Designing an antibody Fv against a YolD-like protein

The binder covers a mixed surface on a YolD-like family protein from the Terrabacteria group: a helix rich in charged side chains, strands bearing both aromatic and polar ones, and the end of the chain.

Target sequence: MSRGMKKFLPFASLKEQALFLAEMQQQKKRVEKPTLSEDQCAEINRVLSEYTGETVLIYYYNRGFIKTHQAKIKKIDTLYKRLVFTDLTVSFTNLLHIEII

Starting design: VH: DVQLQESGPSLVKPSQTLSLTCSVTGDSISNKRWSWIRKFPGNRLEYMGYVLFEGITSYNPSLKSRISITRDTSKNQYYLDLNSVTTEDTATYYCANNRYGYWGQGTLVTVSA VL: DIVLTQSPATLSVTPGNSVSLSCRASQSVENVLHWYQQKSHESPRLLIKAWDKLLSGIPSRFSGSGSGTDFTLSINSVETEDFGMYFCQQSNALSFTFGGGTKLEIK

A model of the two together, with the target as the first chain:
């Protein structure tokens, strides 16, 4: 969280930063790429390592916007560090959240 | 085992802000999506919205101008603020995690003059 | 916005008989549809996720079927503990919505 605070508001509370970011997204403005915590990264790794073909919901960063996708993963490509779907490919560096639905 | 517990006032006056807290035990809130859902008299359920992490929320369009869902990972809690309530906001409020497999017990909030 | 229409609104049944509850979506939910039971004075309980996946601990007399826009919850040989409200819920479009519910009551 410390790396993100200087980009939004100096010394603002985490609650204030979250409210400001949500307002920017509601206005369809570009946002900076979020920095994930260790817990967030660990959860992503857990879901991918345990994946058995379920439909997933992902959140990913794309050129200033946070986008979502719901589909089954076609390939978890550890060599090229990406998730491959039928109609979308997402680099692991742009993957913000994944959950099985 | 994941447990969720709602807390807050049971009575709120019209035009005030309804503020509720969900306390989560058995899991960290930082890595999952957490929701608020309400049940009106007459058994209708309404999905209100969720928070995933700072700046990532989704709200029911009917509530979008009045609702705010936030979290505090240091307390492992997340919150509902619903502004400018009317008697039509009288409902039982539930917190729930993603997939709605785990629900709090619910808290009845009555909006009355 | 996806609208989920449940029918019938109320279903009266004698224990031992079988029933089917309908949920129709206004547009495809790509089988990301869940079924919940809520008994009086209890929180909703997830029965079936992803239209046909019965959760652990839920009796095998419950089953889900359907696809796209038309989904069915079936209860074979209804027991007295099954009476209550049943809701469908979708999450395919991130605009998560509930159906209006079906009340299952004793005939």
């Amino acid at each position: 969280m410390s790396r993100g605070m200087k980009k939004f508001l100096p010394f603002a509370s985490l609650k204030e930063q979250a409210l400001f970011l949500a307002e920017m997204q509601q206005q369809k403005k570009r946002v900076e790429k979020p920095t994930l915590s260790e817990d967030q990264c660990a959860e992503i790794n857990r879901v991918l390592s345990e994946y058995t073909g379920e439909t997933v919901l992902i959140y990913y960063y794309n050129r200033g916007f946070i986008k979502t996708h719901q589909a089954k993963i076609k390939k978890i490509d550890t060599l090229y560090k990406r998730l491959v779907f039928t109609d979308l490919t997402v680099s692991f560096t742009n993957l913000l959240h994944i959950e099985i639905i | 085992d994941v447990q969720l517990q709602e807390s807050g006032p049971s009575l709120v006056k019209p035009s005030q802000t309804l503020s509720l807290t969900c306390s989560v035990t058995g899991d960290s809130i930082s890595n999952k999506r957490w929701s608020w859902i309400r049940k009106f008299p007459g058994n209708r359920l309404e999905y209100m919205g969720y928070v995933l992490f700072e700046g990532i929320t989704s709200y029911n369009p009917s509530l979008k101008s009045r609702i705010s869902i936030t979290r505090d990972t240091s307390k492992n809690q997340y919150y509902l603020d619903l502004n400018s309530v009317t008697t039509e906001d009288t409902a039982t409020y539930y917190c729930a995690n993603n997939r709605y497999g785990y629900w709090g017990q619910g808290t009845l909030v009555t909006v009355s003059a | 916005d996806i609208v989920l229409t449940q029918s019938p609104a109320t279903l009266s049944v004698t224990p031992g008989n079988s029933v089917s509850l309908s949920c129709r979506a206004s547009q495809s939910v790509e089988n990301v549809l869940h079924w919940y039971q809520q008994k009086s004075h209890e929180s909703p309980r997830l029965l079936i996720k992803a239209w046909d996946k019965l959760l652990s601990g839920i009796p095998s007399r419950f089953s889900g079927s359907g696809s796209g826009t038309d989904f069915t919850l079936s209860i074979n040989s209804v027991e007295t503990e099954d009476f209550g409200m049943y809701f469908c819920q979708q999450s395919n479009a991130l605009s998560f919505t509930f159906g209006g519910g079906t009340k299952l009551e004793i005939k």

Residues are numbered sequentially along each chain, not by an antibody convention. Every structure and outcome here is a computed prediction, and none comes from an assay.

At the outset, heavy-chain CDR-H1 meets target D39, E43 and E99, while CDR-H2 lies against target Y59, I66, L96 and H97. Light-chain CDR-L3 reaches target L57, T68 and Q70. Each step makes one mutation in the parent sequence, the best design so far, and is judged against it.

1. What happens when heavy-chain N31->G removes a side chain from CDR-H1? The design is predicted to bind more tightly, and it becomes the parent sequence. N31 rested against target E43, whereas glycine makes a backbone hydrogen bond to target H97. Heavy-chain S28 gains a hydrogen bond and packing with target D39, and heavy-chain K32 now packs against E43, suggesting that the loop settles better against the helix.

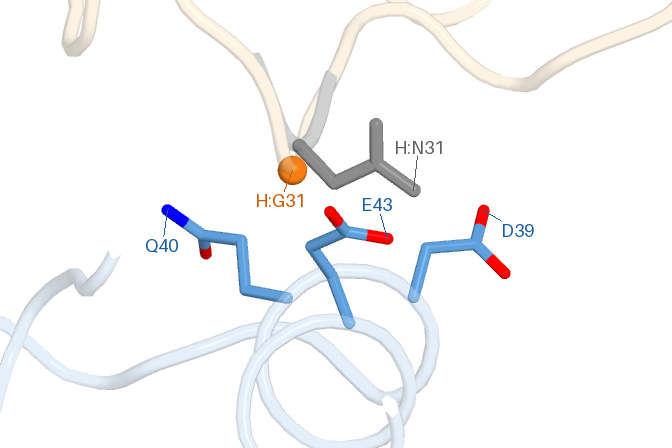
Heavy-chain N31->G beside target D39, Q40 and E43, with the old side chain gray, the new one orange and target residues blue. Dashes in these pictures mark polar contacts in a single prediction; a bond that most other predictions lack is treated as absent in the text.

2. How does heavy-chain Y100->R fare in CDR-H3? Predicted binding is weaker. Tyrosine only grazes target E43, R46, E99 and I100. Arginine forms a salt bridge with E43, but the binder shifts and the new positive charge lies near R46, where repulsion may outweigh the gain.

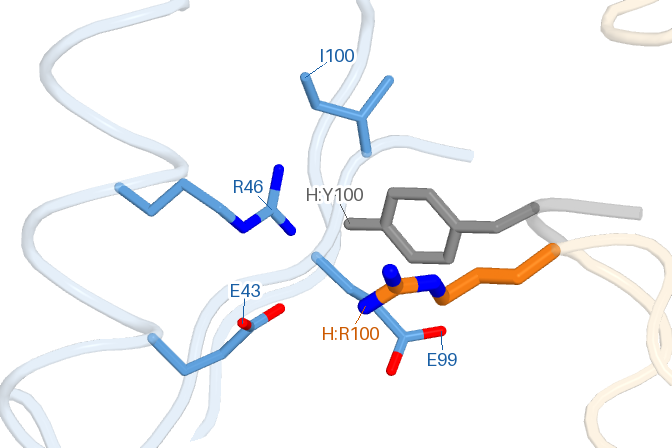
Heavy-chain Y100->R with target E43, R46, E99 and I100.

3. What does an acid do in CDR-H2, as in heavy-chain F53->D? It makes a much poorer predicted binder. Phenylalanine packs against target Q40 and L96; aspartate hydrogen-bonds to Q40 but loses L96, probably a poor trade for hydrophobic contact. Heavy-chain R99 also loses its salt bridge to target E99 and its packing on I101.

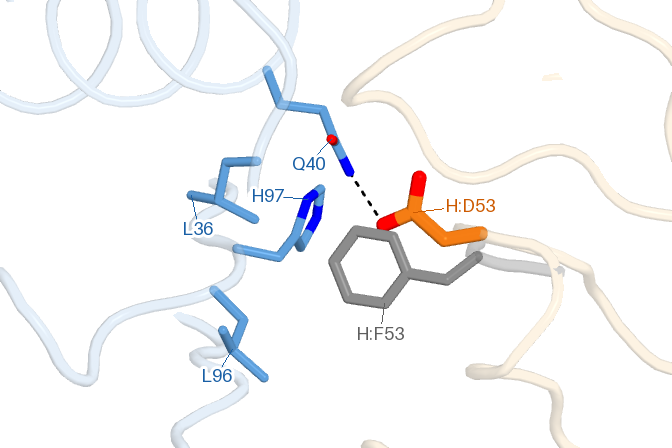
Heavy-chain F53->D with target L36, Q40, L96 and H97.

4. And next door, with heavy-chain L52->P? This is predicted to be very harmful. Leucine lies against target Y59 and H97, while the proline variant cannot be placed reliably on the target. Proline may both remove that packing and distort the loop.

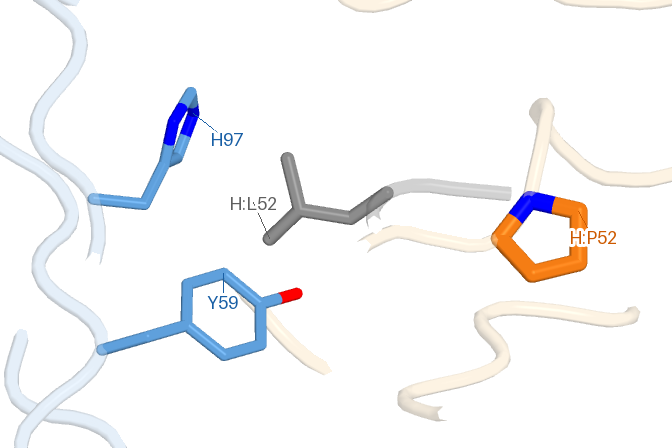
Heavy-chain L52->P with target Y59 and H97.

5. What comes of shortening a CDR-H3 side chain through heavy-chain R99->S? The variant is superior by the score and is carried forward. Arginine's salt bridge to target E99 and packing on E99 and I101 give way to a serine hydrogen bond with E99. Heavy-chain G31 loses its bond to target H97, but heavy-chain Y100 now hydrogen-bonds to target E43 and R46 and packs against R46. The smaller residue seems to let its neighbor engage the helix.

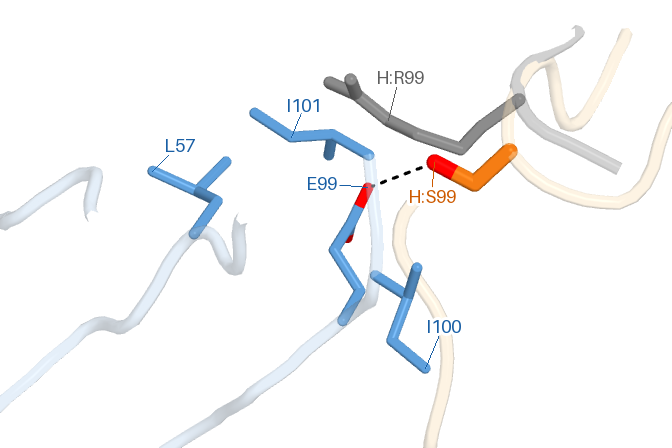
Heavy-chain R99->S with target L57, E99, I100 and I101.

6. How about a little more bulk in CDR-L1, with light-chain V32->L? The design is predicted to bind more weakly. Leucine keeps valine's contact with target I101 and adds T55. However, light-chain L94 loses target T68, and light-chain N92 bonds to target Q70 through backbone instead of side chain, so the extra bulk may displace CDR-L3.

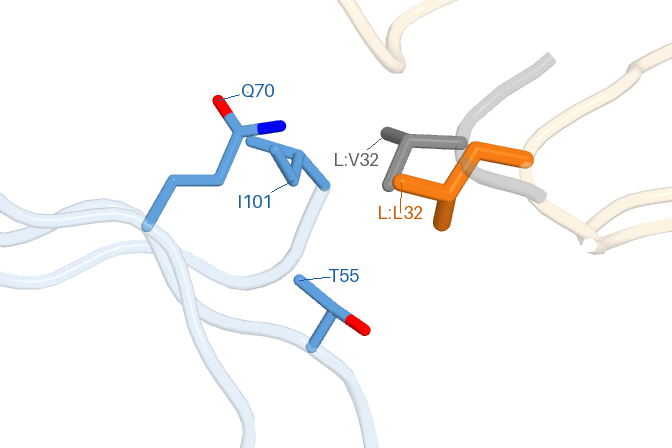
Light-chain V32->L with target T55, Q70 and I101.

7. What does heavy-chain F53->D do now that the parent sequence carries heavy-chain S99? It is inferior by the score, though by less than before. The ring here contacts target L36, Q40 and L96, and aspartate keeps only Q40, with a hydrogen bond. Both results suggest that this patch prefers a large nonpolar partner.

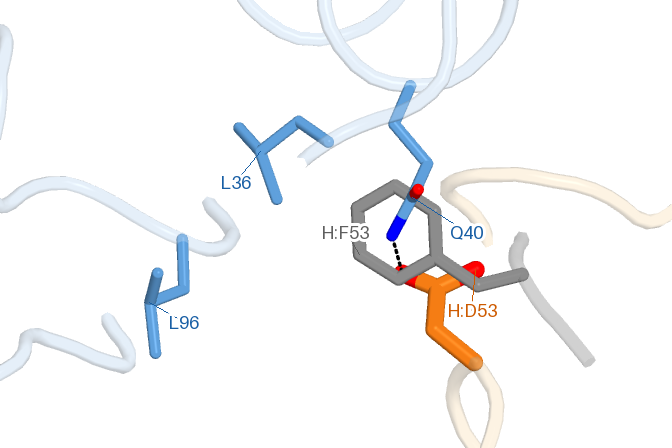
Heavy-chain F53->D with target L36, Q40 and L96.

8. And heavy-chain Y100->R in this same background? Predicted binding is again weaker. Tyrosine's hydrogen bonds to target E43 and R46 are exchanged for a salt bridge to E43 and a like charge near R46, and heavy-chain S99 loses its bond to target E99. A neutral hydroxyl can serve both charges, which arginine apparently cannot.

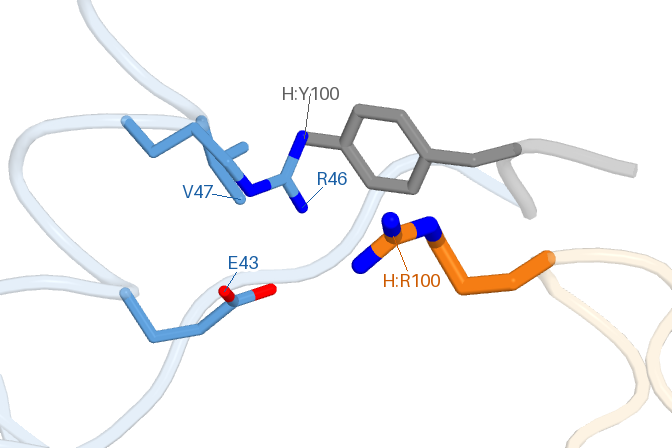
Heavy-chain Y100->R with target E43, R46 and V47.

9. What follows when heavy-chain E54->F adds a ring to CDR-H2? The result is a far poorer predicted binder. Glutamate has no lasting contact with the target, while phenylalanine packs against target P34. The binder shifts, and heavy-chain Y50 loses its packing on target Y59 as heavy-chain F53 picks up Y59 and H97. The new contact may pull the loop out of a better arrangement.

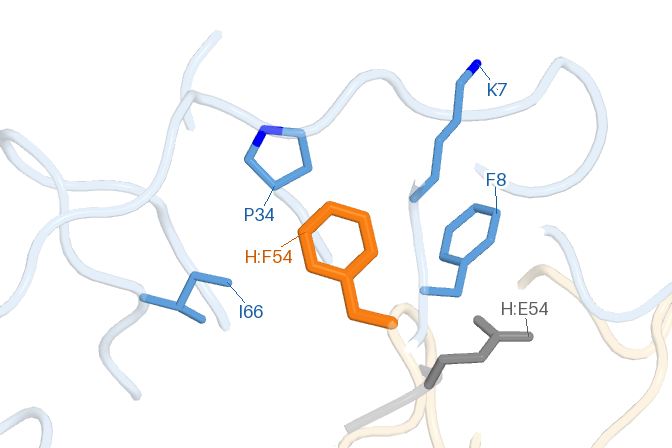
Heavy-chain E54->F with target K7, F8, P34 and I66, the old binder laid onto the new pose.

10. How does CDR-H1 respond to heavy-chain G31->Q? It leaves the design predicted to bind much more weakly. Glycine just brushes target D39, Q40, E43 and H97; glutamine packs against D39 and E43 and makes a backbone bond to H97. Yet heavy-chain S28 loses D39 and heavy-chain K32 loses its packing on E43, as though glutamine crowds its neighbors out.

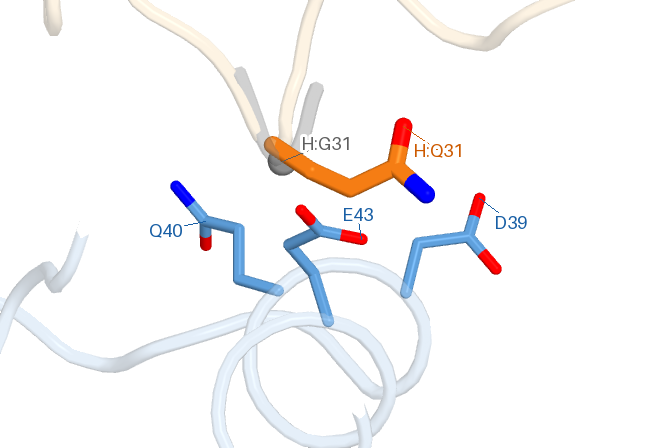
Heavy-chain G31->Q with target D39, Q40 and E43.

11. What is the effect of light-chain N92->D in CDR-L3? It is predicted to be harmless but no help, so the parent sequence stays. Asparagine hydrogen-bonds to target Q70, which aspartate scarcely reaches. That bond appears to contribute little alone.

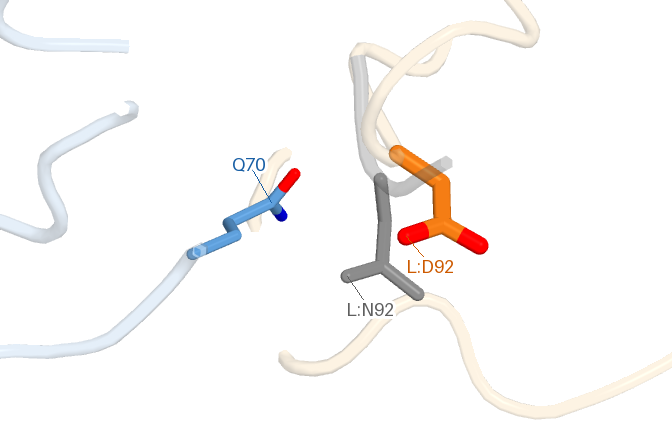
Light-chain N92->D with target Q70.

12. What about a charge in CDR-H1, through heavy-chain G31->E? Predicted binding is far weaker, and no dependable complex emerges. Glutamate would bring both bulk and negative charge to the spot where glycine skims target D39 and E43, themselves acidic.

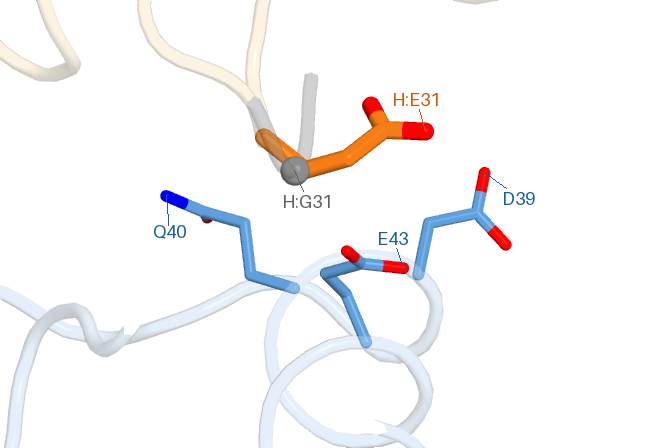
Heavy-chain G31->E with target D39, Q40 and E43.

13. And an uncharged ring there, heavy-chain G31->F? This is also greatly inferior by the score, with no reliable placement on the target. Since asparagine, glutamine, glutamate and phenylalanine all trail glycine, the likely constraint is room beside the helix, or a backbone shape that glycine allows.

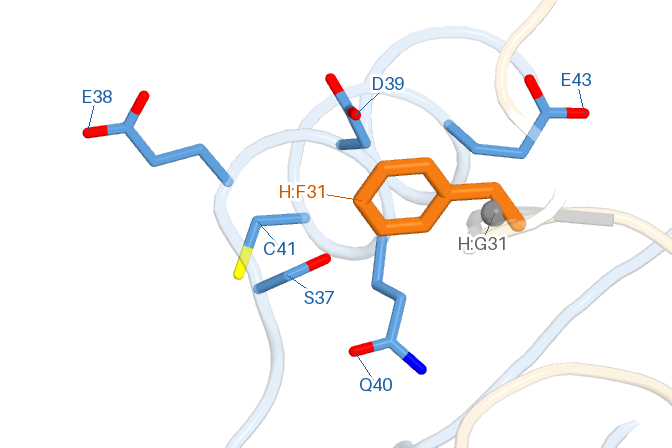
Heavy-chain G31->F laid onto the earlier design's pose, with target S37, E38, D39, Q40, C41 and E43.

14. What does light-chain E30->N do by removing a charge from CDR-L1? Predicted binding is essentially unchanged, and the mutation is not kept. Neither residue holds a persistent contact with the target, which fits the indifference.

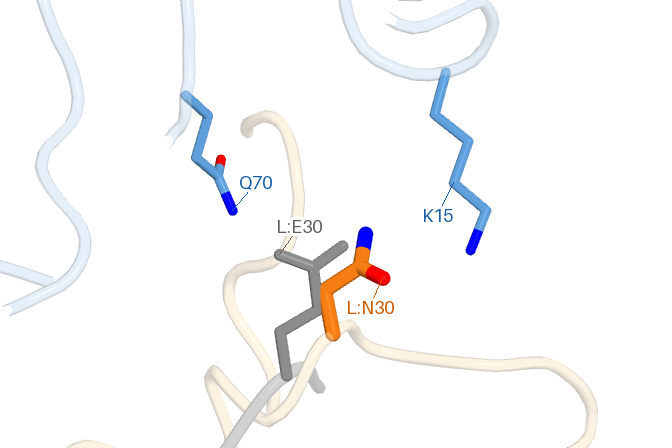
Light-chain E30->N with target K15 and Q70.

15. How does heavy-chain Y50->E play out in CDR-H2? It is predicted to be harmful. Tyrosine both packs against and hydrogen-bonds to target Y59, while glutamate hardly meets it. Light-chain contacts with target T68 and Q70 also go, as does heavy-chain Y100's packing on target R46, so the ring may steady the wider interface.

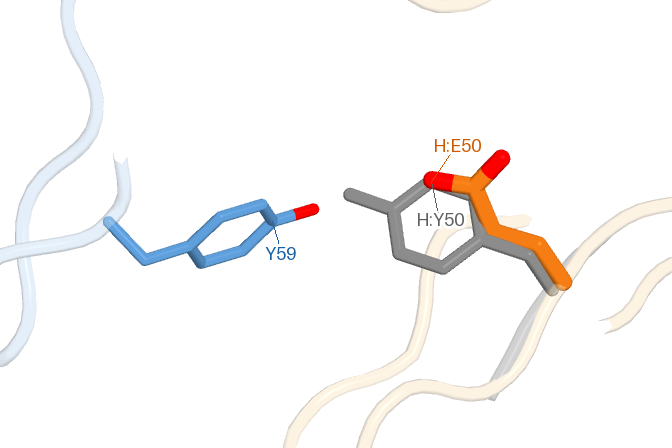
Heavy-chain Y50->E with target Y59.

16. What if CDR-L1 gains an acid, with light-chain N31->D? This gives a better predicted binder, which becomes the parent sequence. Asparagine has no stable target contact, but aspartate hydrogen-bonds to target T55 and forms a salt bridge with target K72. A nearly identical shape now carries a charge that complements the lysine.

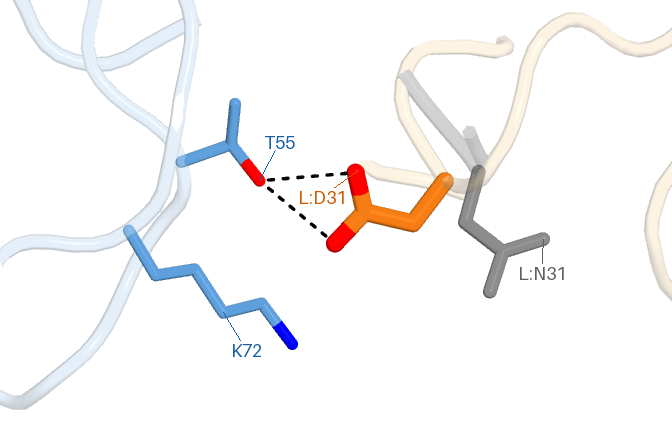
Light-chain N31->D with target T55 and K72.

17. What happens with a branched nonpolar residue in CDR-H2, heavy-chain Y50->I? The design is predicted to bind far more weakly, and its position on the target becomes uncertain. Isoleucine lacks the ring and hydroxyl that engage target Y59. Together with glutamate's result, this suggests that neither polarity nor hydrophobicity alone replaces tyrosine.

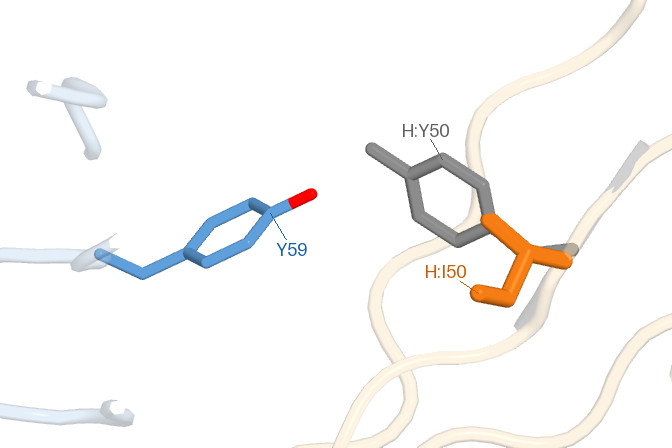
Heavy-chain Y50->I laid onto the earlier design's pose, with target Y59.

The best design combines heavy-chain N31->G and R99->S with light-chain N31->D. It is predicted to bind much more tightly than the starting design, with a confidently modelled interface.

Final design: VH: DVQLQESGPSLVKPSQTLSLTCSVTGDSISGKRWSWIRKFPGNRLEYMGYVLFEGITSYNPSLKSRISITRDTSKNQYYLDLNSVTTEDTATYYCANNSYGYWGQGTLVTVSA VL: DIVLTQSPATLSVTPGNSVSLSCRASQSVEDVLHWYQQKSHESPRLLIKAWDKLLSGIPSRFSGSGSGTDFTLSINSVETEDFGMYFCQQSNALSFTFGGGTKLEIK

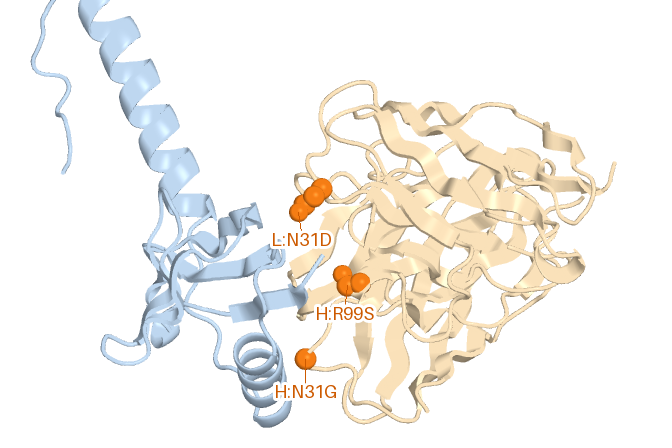
The whole final complex, target pale blue and binder pale orange, with side chains that differ from the start as orange spheres.

So what does this target want? Along its helix, the predictions favor glycine at heavy-chain 31, with heavy-chain S28 and K32 engaging target D39 and E43. They favor a small serine at heavy-chain 99 for target E99, and tyrosine at heavy-chain 100 to span target E43 and R46. On the strands, they favor heavy-chain Y50, L52 and F53, aromatic or nonpolar partners for target Y59, H97 and L96. They also favor an acid at light-chain 31 for target K72, and compact light-chain V32 against target I101. Heavy-chain R33 and I56 and light-chain K49 and L94 add contacts, though none is varied here.

The predictions disfavor bulk at heavy-chain 31 or light-chain 32, positive charge near target R46, proline at heavy-chain 52, phenylalanine at heavy-chain 54, and replacing the rings at heavy-chain 50 and 53.